Minibinder design against a glutaredoxin domain-containing protein

Target sequence: MQHVKIVVYTTPTCPYCKKAKNYFKQLGLKFKEYDVSKDQKAAERMYKKSGQLGVPVIEIGNQIVVGFDKAKIDRLLGIN

Starting binder sequence: SSLEERFERIFREALRYAEPDSEAYFASFLINLANGHVAQAIRILERHANRARNRRLKRALRELAELFRREARDINPARLGYRLARVAQQ

The predicted pose of the binder on its target:
């Protein structure tokens, strides 16, 4: 049972966004995806939470991961 | 470059006359620009301009969109996007 909320902010042409989504799928984890090229409110949320313009930005619980930082993701998920 | 300075000058004018809902438009514009989606960034400027009530904001946004249309092949979208983001943080 998944106890942590995962959000991935993406654009259509983002290779590392695909890698991040595939990693979560591989782990059997559900996540919410927001395409920031089309969703202005999601873009605002991403920028306010991360200070970043570049995707992916990943929320794990209340924590922000900038880019596909697998080591940080694993730590936040309790894998390492 | 002098071209990036021209973009910056117009963007500062838009920031000066920003309205309460402008923050979402600026964030979306900067994100799309920085990720290389210049056509979408232009559409966001135009949508923002159409919704703007302040004539100076409307003019600045339209001038910025037109400059992108004319000069798109001569800019580095990521570099410009991060440059304009730094301006917005001032």

Nothing here is measured: all structures and outcomes are computed predictions.

The first mutant, S28H, is far superior to the starting design by the score. With Ser28, the binder has no reliable placement on the target. His28, in the binder's second helix, hydrogen bonds to the backbone of target Val36 and Ser37 and rests against Lys38, Gln40 and Ala43. A ring that offers both reach and polar atoms probably anchors the helix as a short serine cannot. This mutant becomes the parent sequence, on which further swaps are made.

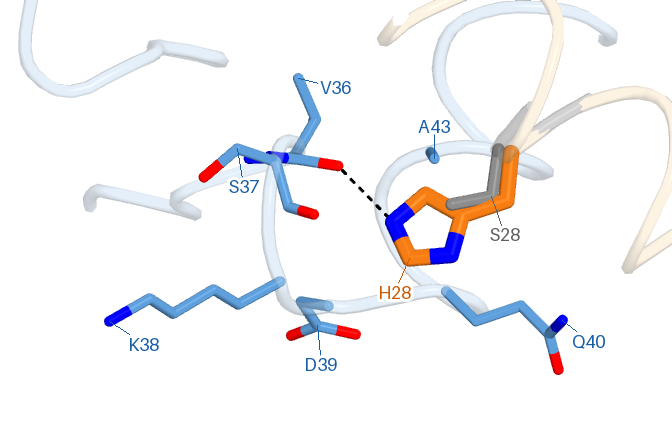
S28H near target Val36, Ser37, Lys38, Asp39, Gln40 and Ala43, with the old side chain gray, the new one orange and target residues blue. Each close-up shows one of several predicted models, with close polar atoms joined by dashes; the text follows the consensus of the predictions, so the two can differ.

The E23Y swap is predicted to be harmful and is dropped. Binder Glu23, in the same helix, lies near the like charge of target Glu44, whereas Tyr23 finds no lasting contact. Removing a repulsion would ordinarily help, so these contacts leave the result unexplained.

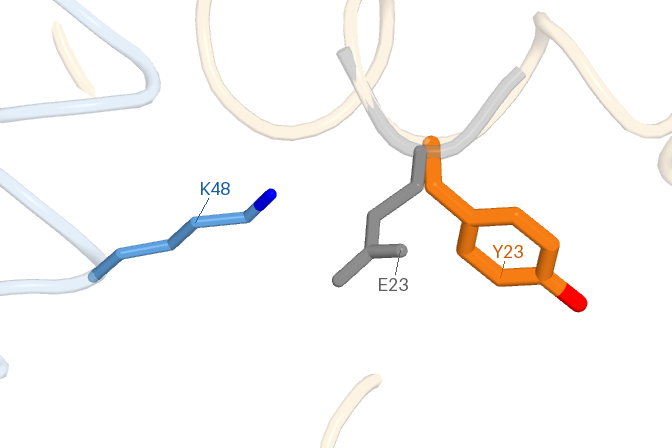
E23Y with target Lys48.

With Q89W, in the binder's fifth helix, the modelled interface deteriorates, so Gln89 stays. The glutamine hydrogen bonds to target Tyr47, while tryptophan only leans against it. The larger surface apparently does not make up for the polar link.

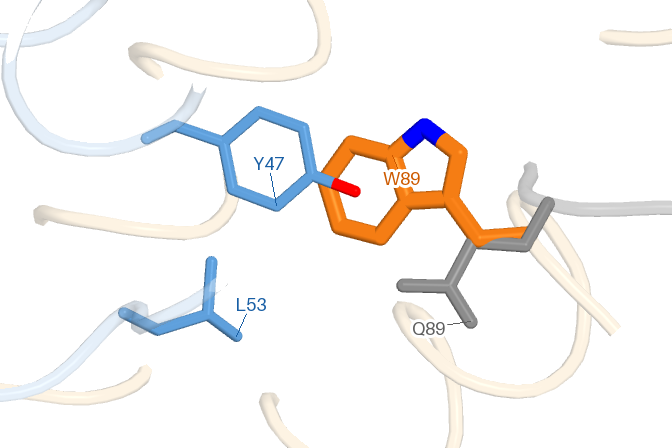
Q89W with target Tyr47 and Leu53.

L30K is predicted to be harmless, but brings no gain and is not kept. Both side chains lie against target Leu53 from the second helix, lysine presumably using its hydrocarbon stem in place of leucine. The hydrogen bond from binder Gln89 to target Tyr47 disappears, with no evident net cost here.

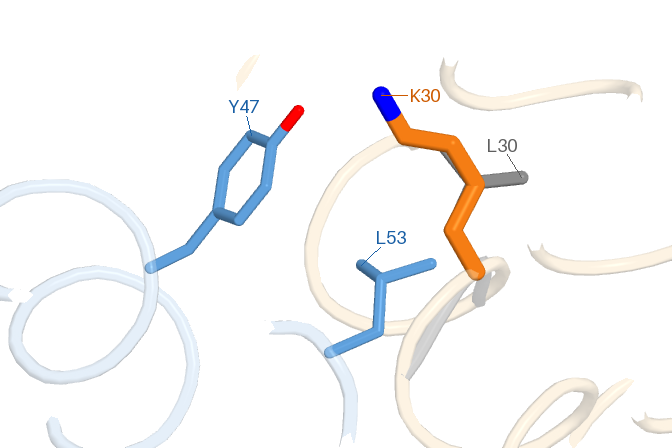
L30K with target Tyr47 and Leu53.

The I31V mutant is predicted to bind much more tightly and becomes the parent sequence. Val31 sits in the same nonpolar patch as isoleucine did, formed by target Val36, Ala43, Met46 and Leu53, and binder Ala27 now reaches target Glu44. Valine is one carbon smaller, which may let the second helix settle closer while still covering the patch.

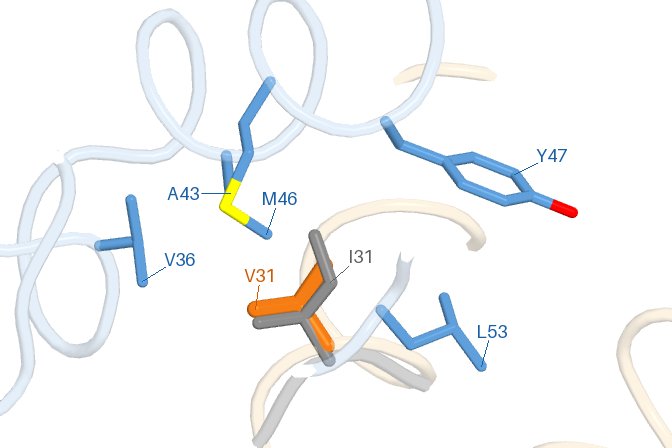
I31V with target Val36, Ala43, Met46, Tyr47 and Leu53.

E63R leaves the modelled interface essentially unchanged and is set aside. Neither residue at this position in the binder's fourth helix holds a contact with the target, which is probably why reversing the charge matters so little.

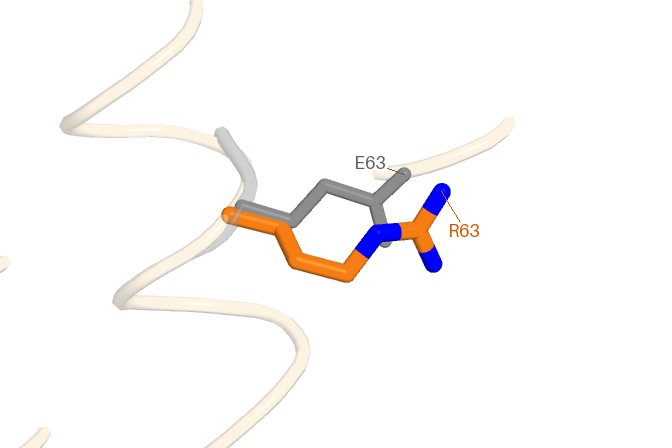
E63R, with no target residue near enough to show.

N32L is predicted to be neutral, and the parent sequence keeps Asn32. This second-helix asparagine touches target Ser37 and hydrogen bonds to its backbone; leucine retains only the touch. Binder Tyr25 gains packing against target Gln40, but binder His28 leaves target Lys38, binder Asn35 loses its packing with target Thr11, and binder Gln40 loses its bond to the Ser37 backbone. The contacts alone do not show why these losses cost so little.

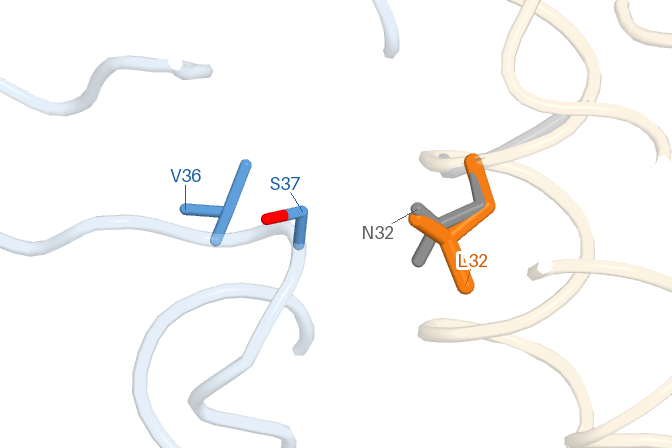
N32L with target Val36 and Ser37.

The N35A mutant is predicted to bind far more weakly and is discarded. Binder Asn35, late in the second helix, fits against target Thr11 and hydrogen bonds to the backbone of Leu53 and Val55. Alanine is too short for these contacts and has no polar side-chain atoms. Although binder Ala27 picks up target Tyr47, the size of the setback suggests that the amide is a main anchor to the target's loops.

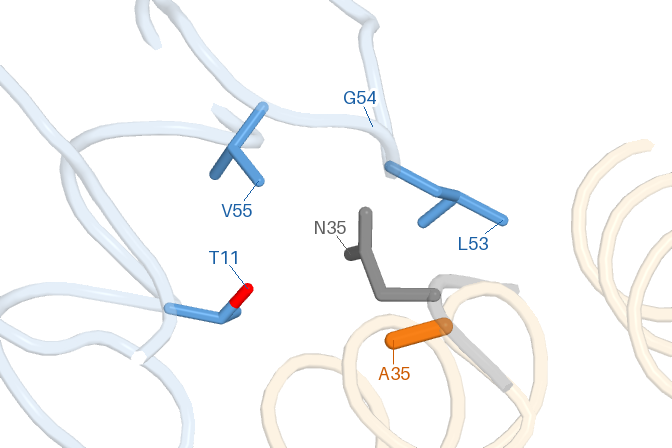
N35A with target Thr11, Leu53, Gly54 and Val55.

Y25L is inferior by the score and is not adopted. Binder Tyr25 only grazes target Gln40, while leucine packs against it, and binder Tyr82 gains a hydrogen bond to the backbone of target Leu53. These gains do not account for the decline; the tyrosine may help support the binder's own fold.

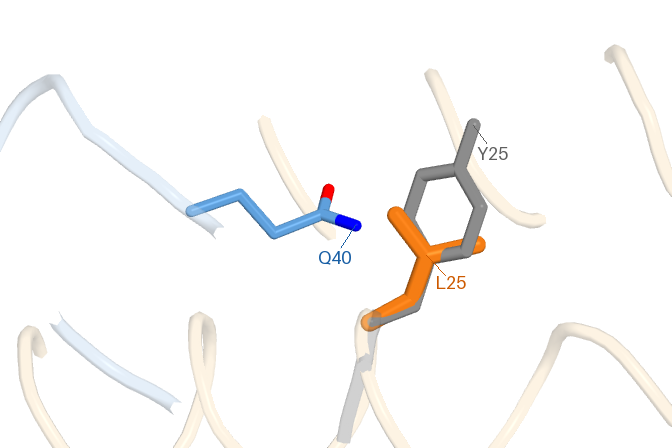
Y25L with target Gln40.

The modelled interface deteriorates with H28Y, so histidine stays. Tyrosine keeps the bond to the target Ser37 backbone and the contacts with Gln40 and Ala43, but gives up the Val36 bond and trades Lys38 for Asp39. Binder Asn32 switches its backbone bond from target Ser37 to Val36, while binder Ala24 and Leu30 lose hold of target Gln40 and Leu53, respectively. The longer ring seems to push the helix out of its seat.

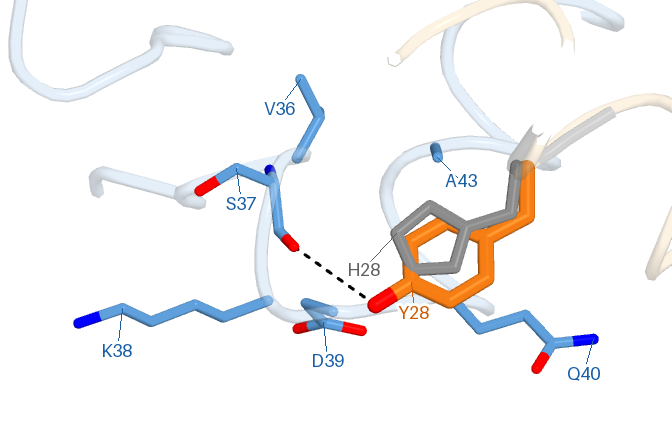
H28Y with target Val36, Ser37, Lys38, Asp39, Gln40 and Ala43.

For H37F the prediction is about level with the parent sequence, which is retained. Binder His37, in the loop after the second helix, touches target Thr11 and Thr13 and hydrogen bonds to the latter. Phenylalanine keeps only the Thr11 contact, suggesting that the link to Thr13 is dispensable.

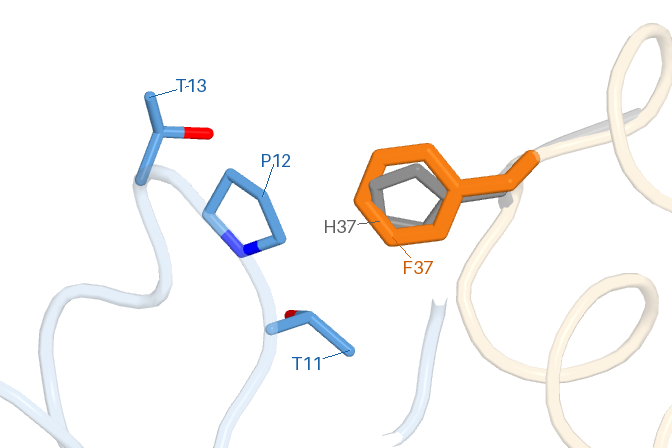
H37F with target Thr11, Pro12 and Thr13.

Q40L, in the binder's third helix, is predicted to be harmless but is not carried forward. The glutamine's hydrogen bond to the backbone of target Ser37 gives way to leucine packing against that serine. Binder Asn32 moves its bond from target Ser37 to Val36, and binder His28 loses contact with target Lys38. This loop appears to accept several arrangements of partners.

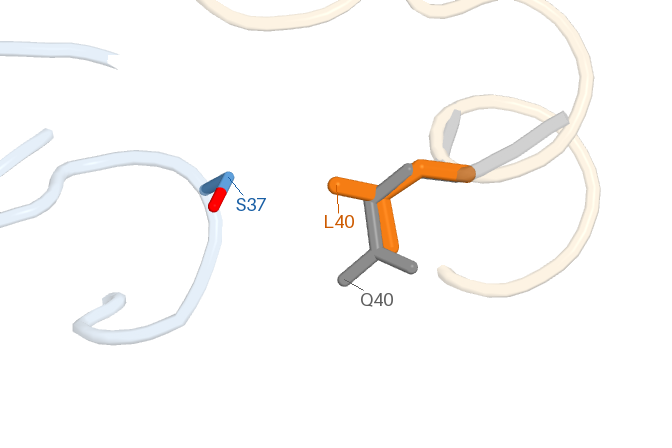
Q40L with target Ser37.

The Q89L mutant is predicted to bind more weakly and is dropped. Leucine cannot make the glutamine's hydrogen bond and hardly reaches target Tyr47. Together with the tryptophan result, this suggests that a polar amide suits the position better than a hydrophobic side chain.

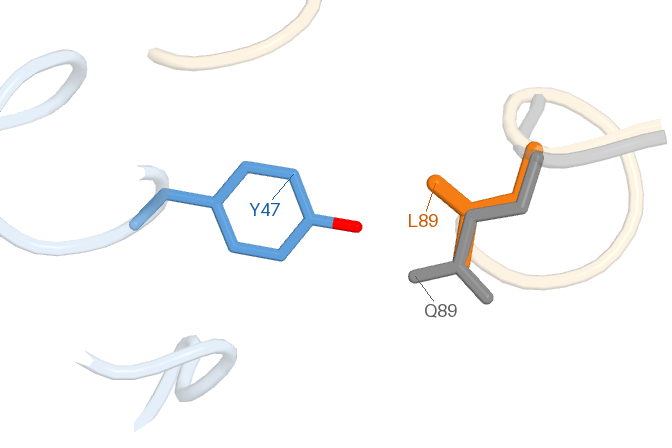
Q89L with target Tyr47.

With A27I the modelled interface improves, and this mutant becomes the parent sequence. Binder Ala27 touches target Glu44; isoleucine keeps that contact and extends to Tyr47. The branched side chain probably fills spare room between the binder's second helix and the target helix, adding nonpolar contact with the tyrosine.

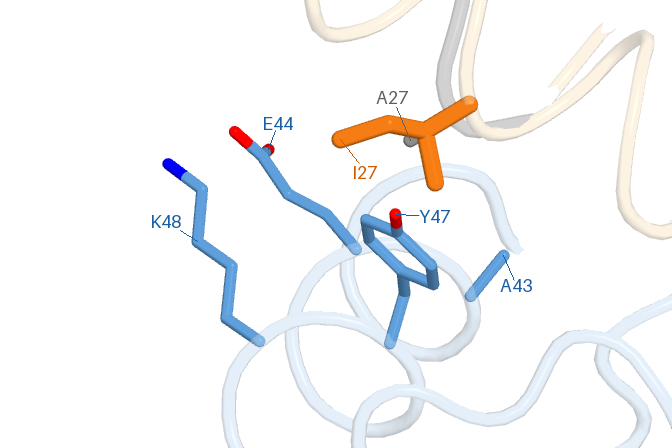
A27I with target Ala43, Glu44, Tyr47 and Lys48.

Q40E is predicted to make little difference and is not kept. The binder glutamine's bond to the target Ser37 backbone is replaced by a salt bridge from glutamate to target Lys38. The two polar interactions seem to be worth about the same.

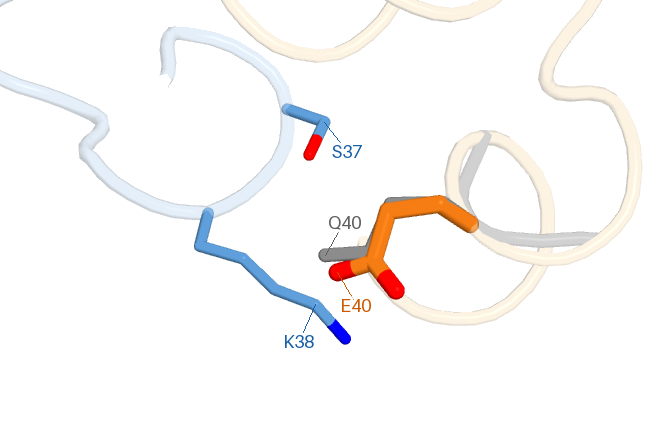
Q40E with target Ser37 and Lys38.

A24P is roughly equal to the parent sequence by the score, and Ala24 remains. Alanine touches target Gln40, and proline reaches Glu44 as well, to no clear benefit. Proline is probably tolerated because it falls near the start of the second helix, where it disrupts backbone hydrogen bonding least.

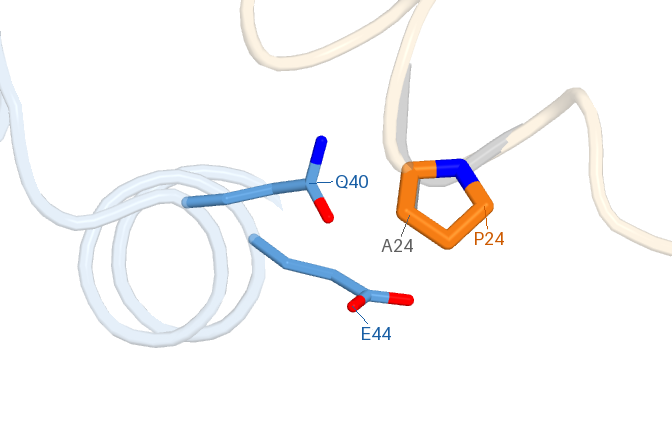
A24P with target Gln40 and Glu44.

The best design overall carries S28H, I31V and A27I. It is far superior to the start by the score, and its interface is predicted with confidence.

Final binder sequence: SSLEERFERIFREALRYAEPDSEAYFIHFLVNLANGHVAQAIRILERHANRARNRRLKRALRELAELFRREARDINPARLGYRLARVAQQ

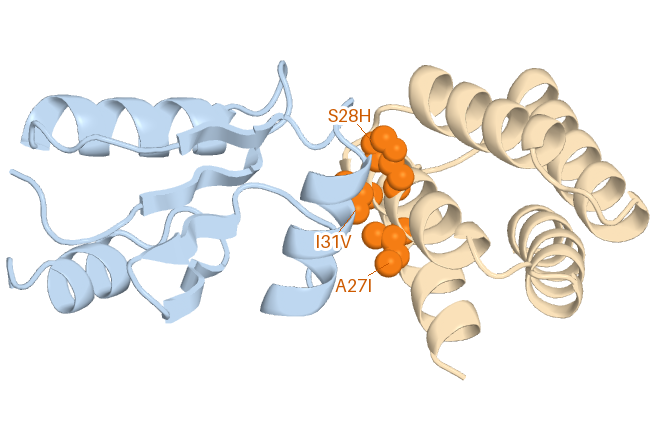
The final complex, with the target pale blue, the binder pale orange and side chains that differ from the start as orange spheres.

The predictions favor a binder whose second helix pairs a fitted hydrophobic center with polar anchors on the target's loop backbone. At the center, binder position 31 does better with valine than isoleucine against target Val36, Ala43, Met46 and Leu53, while position 27 benefits from isoleucine reaching target Glu44 and Tyr47. For the anchors, position 28 favors histidine, bonded to the target Val36 and Ser37 backbone, and position 35 favors asparagine, bonded to the target Leu53 and Val55 backbone.

Around these, the models prefer binder Gln89 facing target Tyr47, along with binder Tyr25 and Glu23; the latter forms a salt bridge with target Lys48 in the final model. Binder positions 24, 30, 32, 37, 40 and 63 tolerate the swaps tried without gaining from them. The predictions argue against cutting Asn35 down to alanine, putting serine or tyrosine at 28, making 89 hydrophobic, or placing tyrosine at 23 or leucine at 25.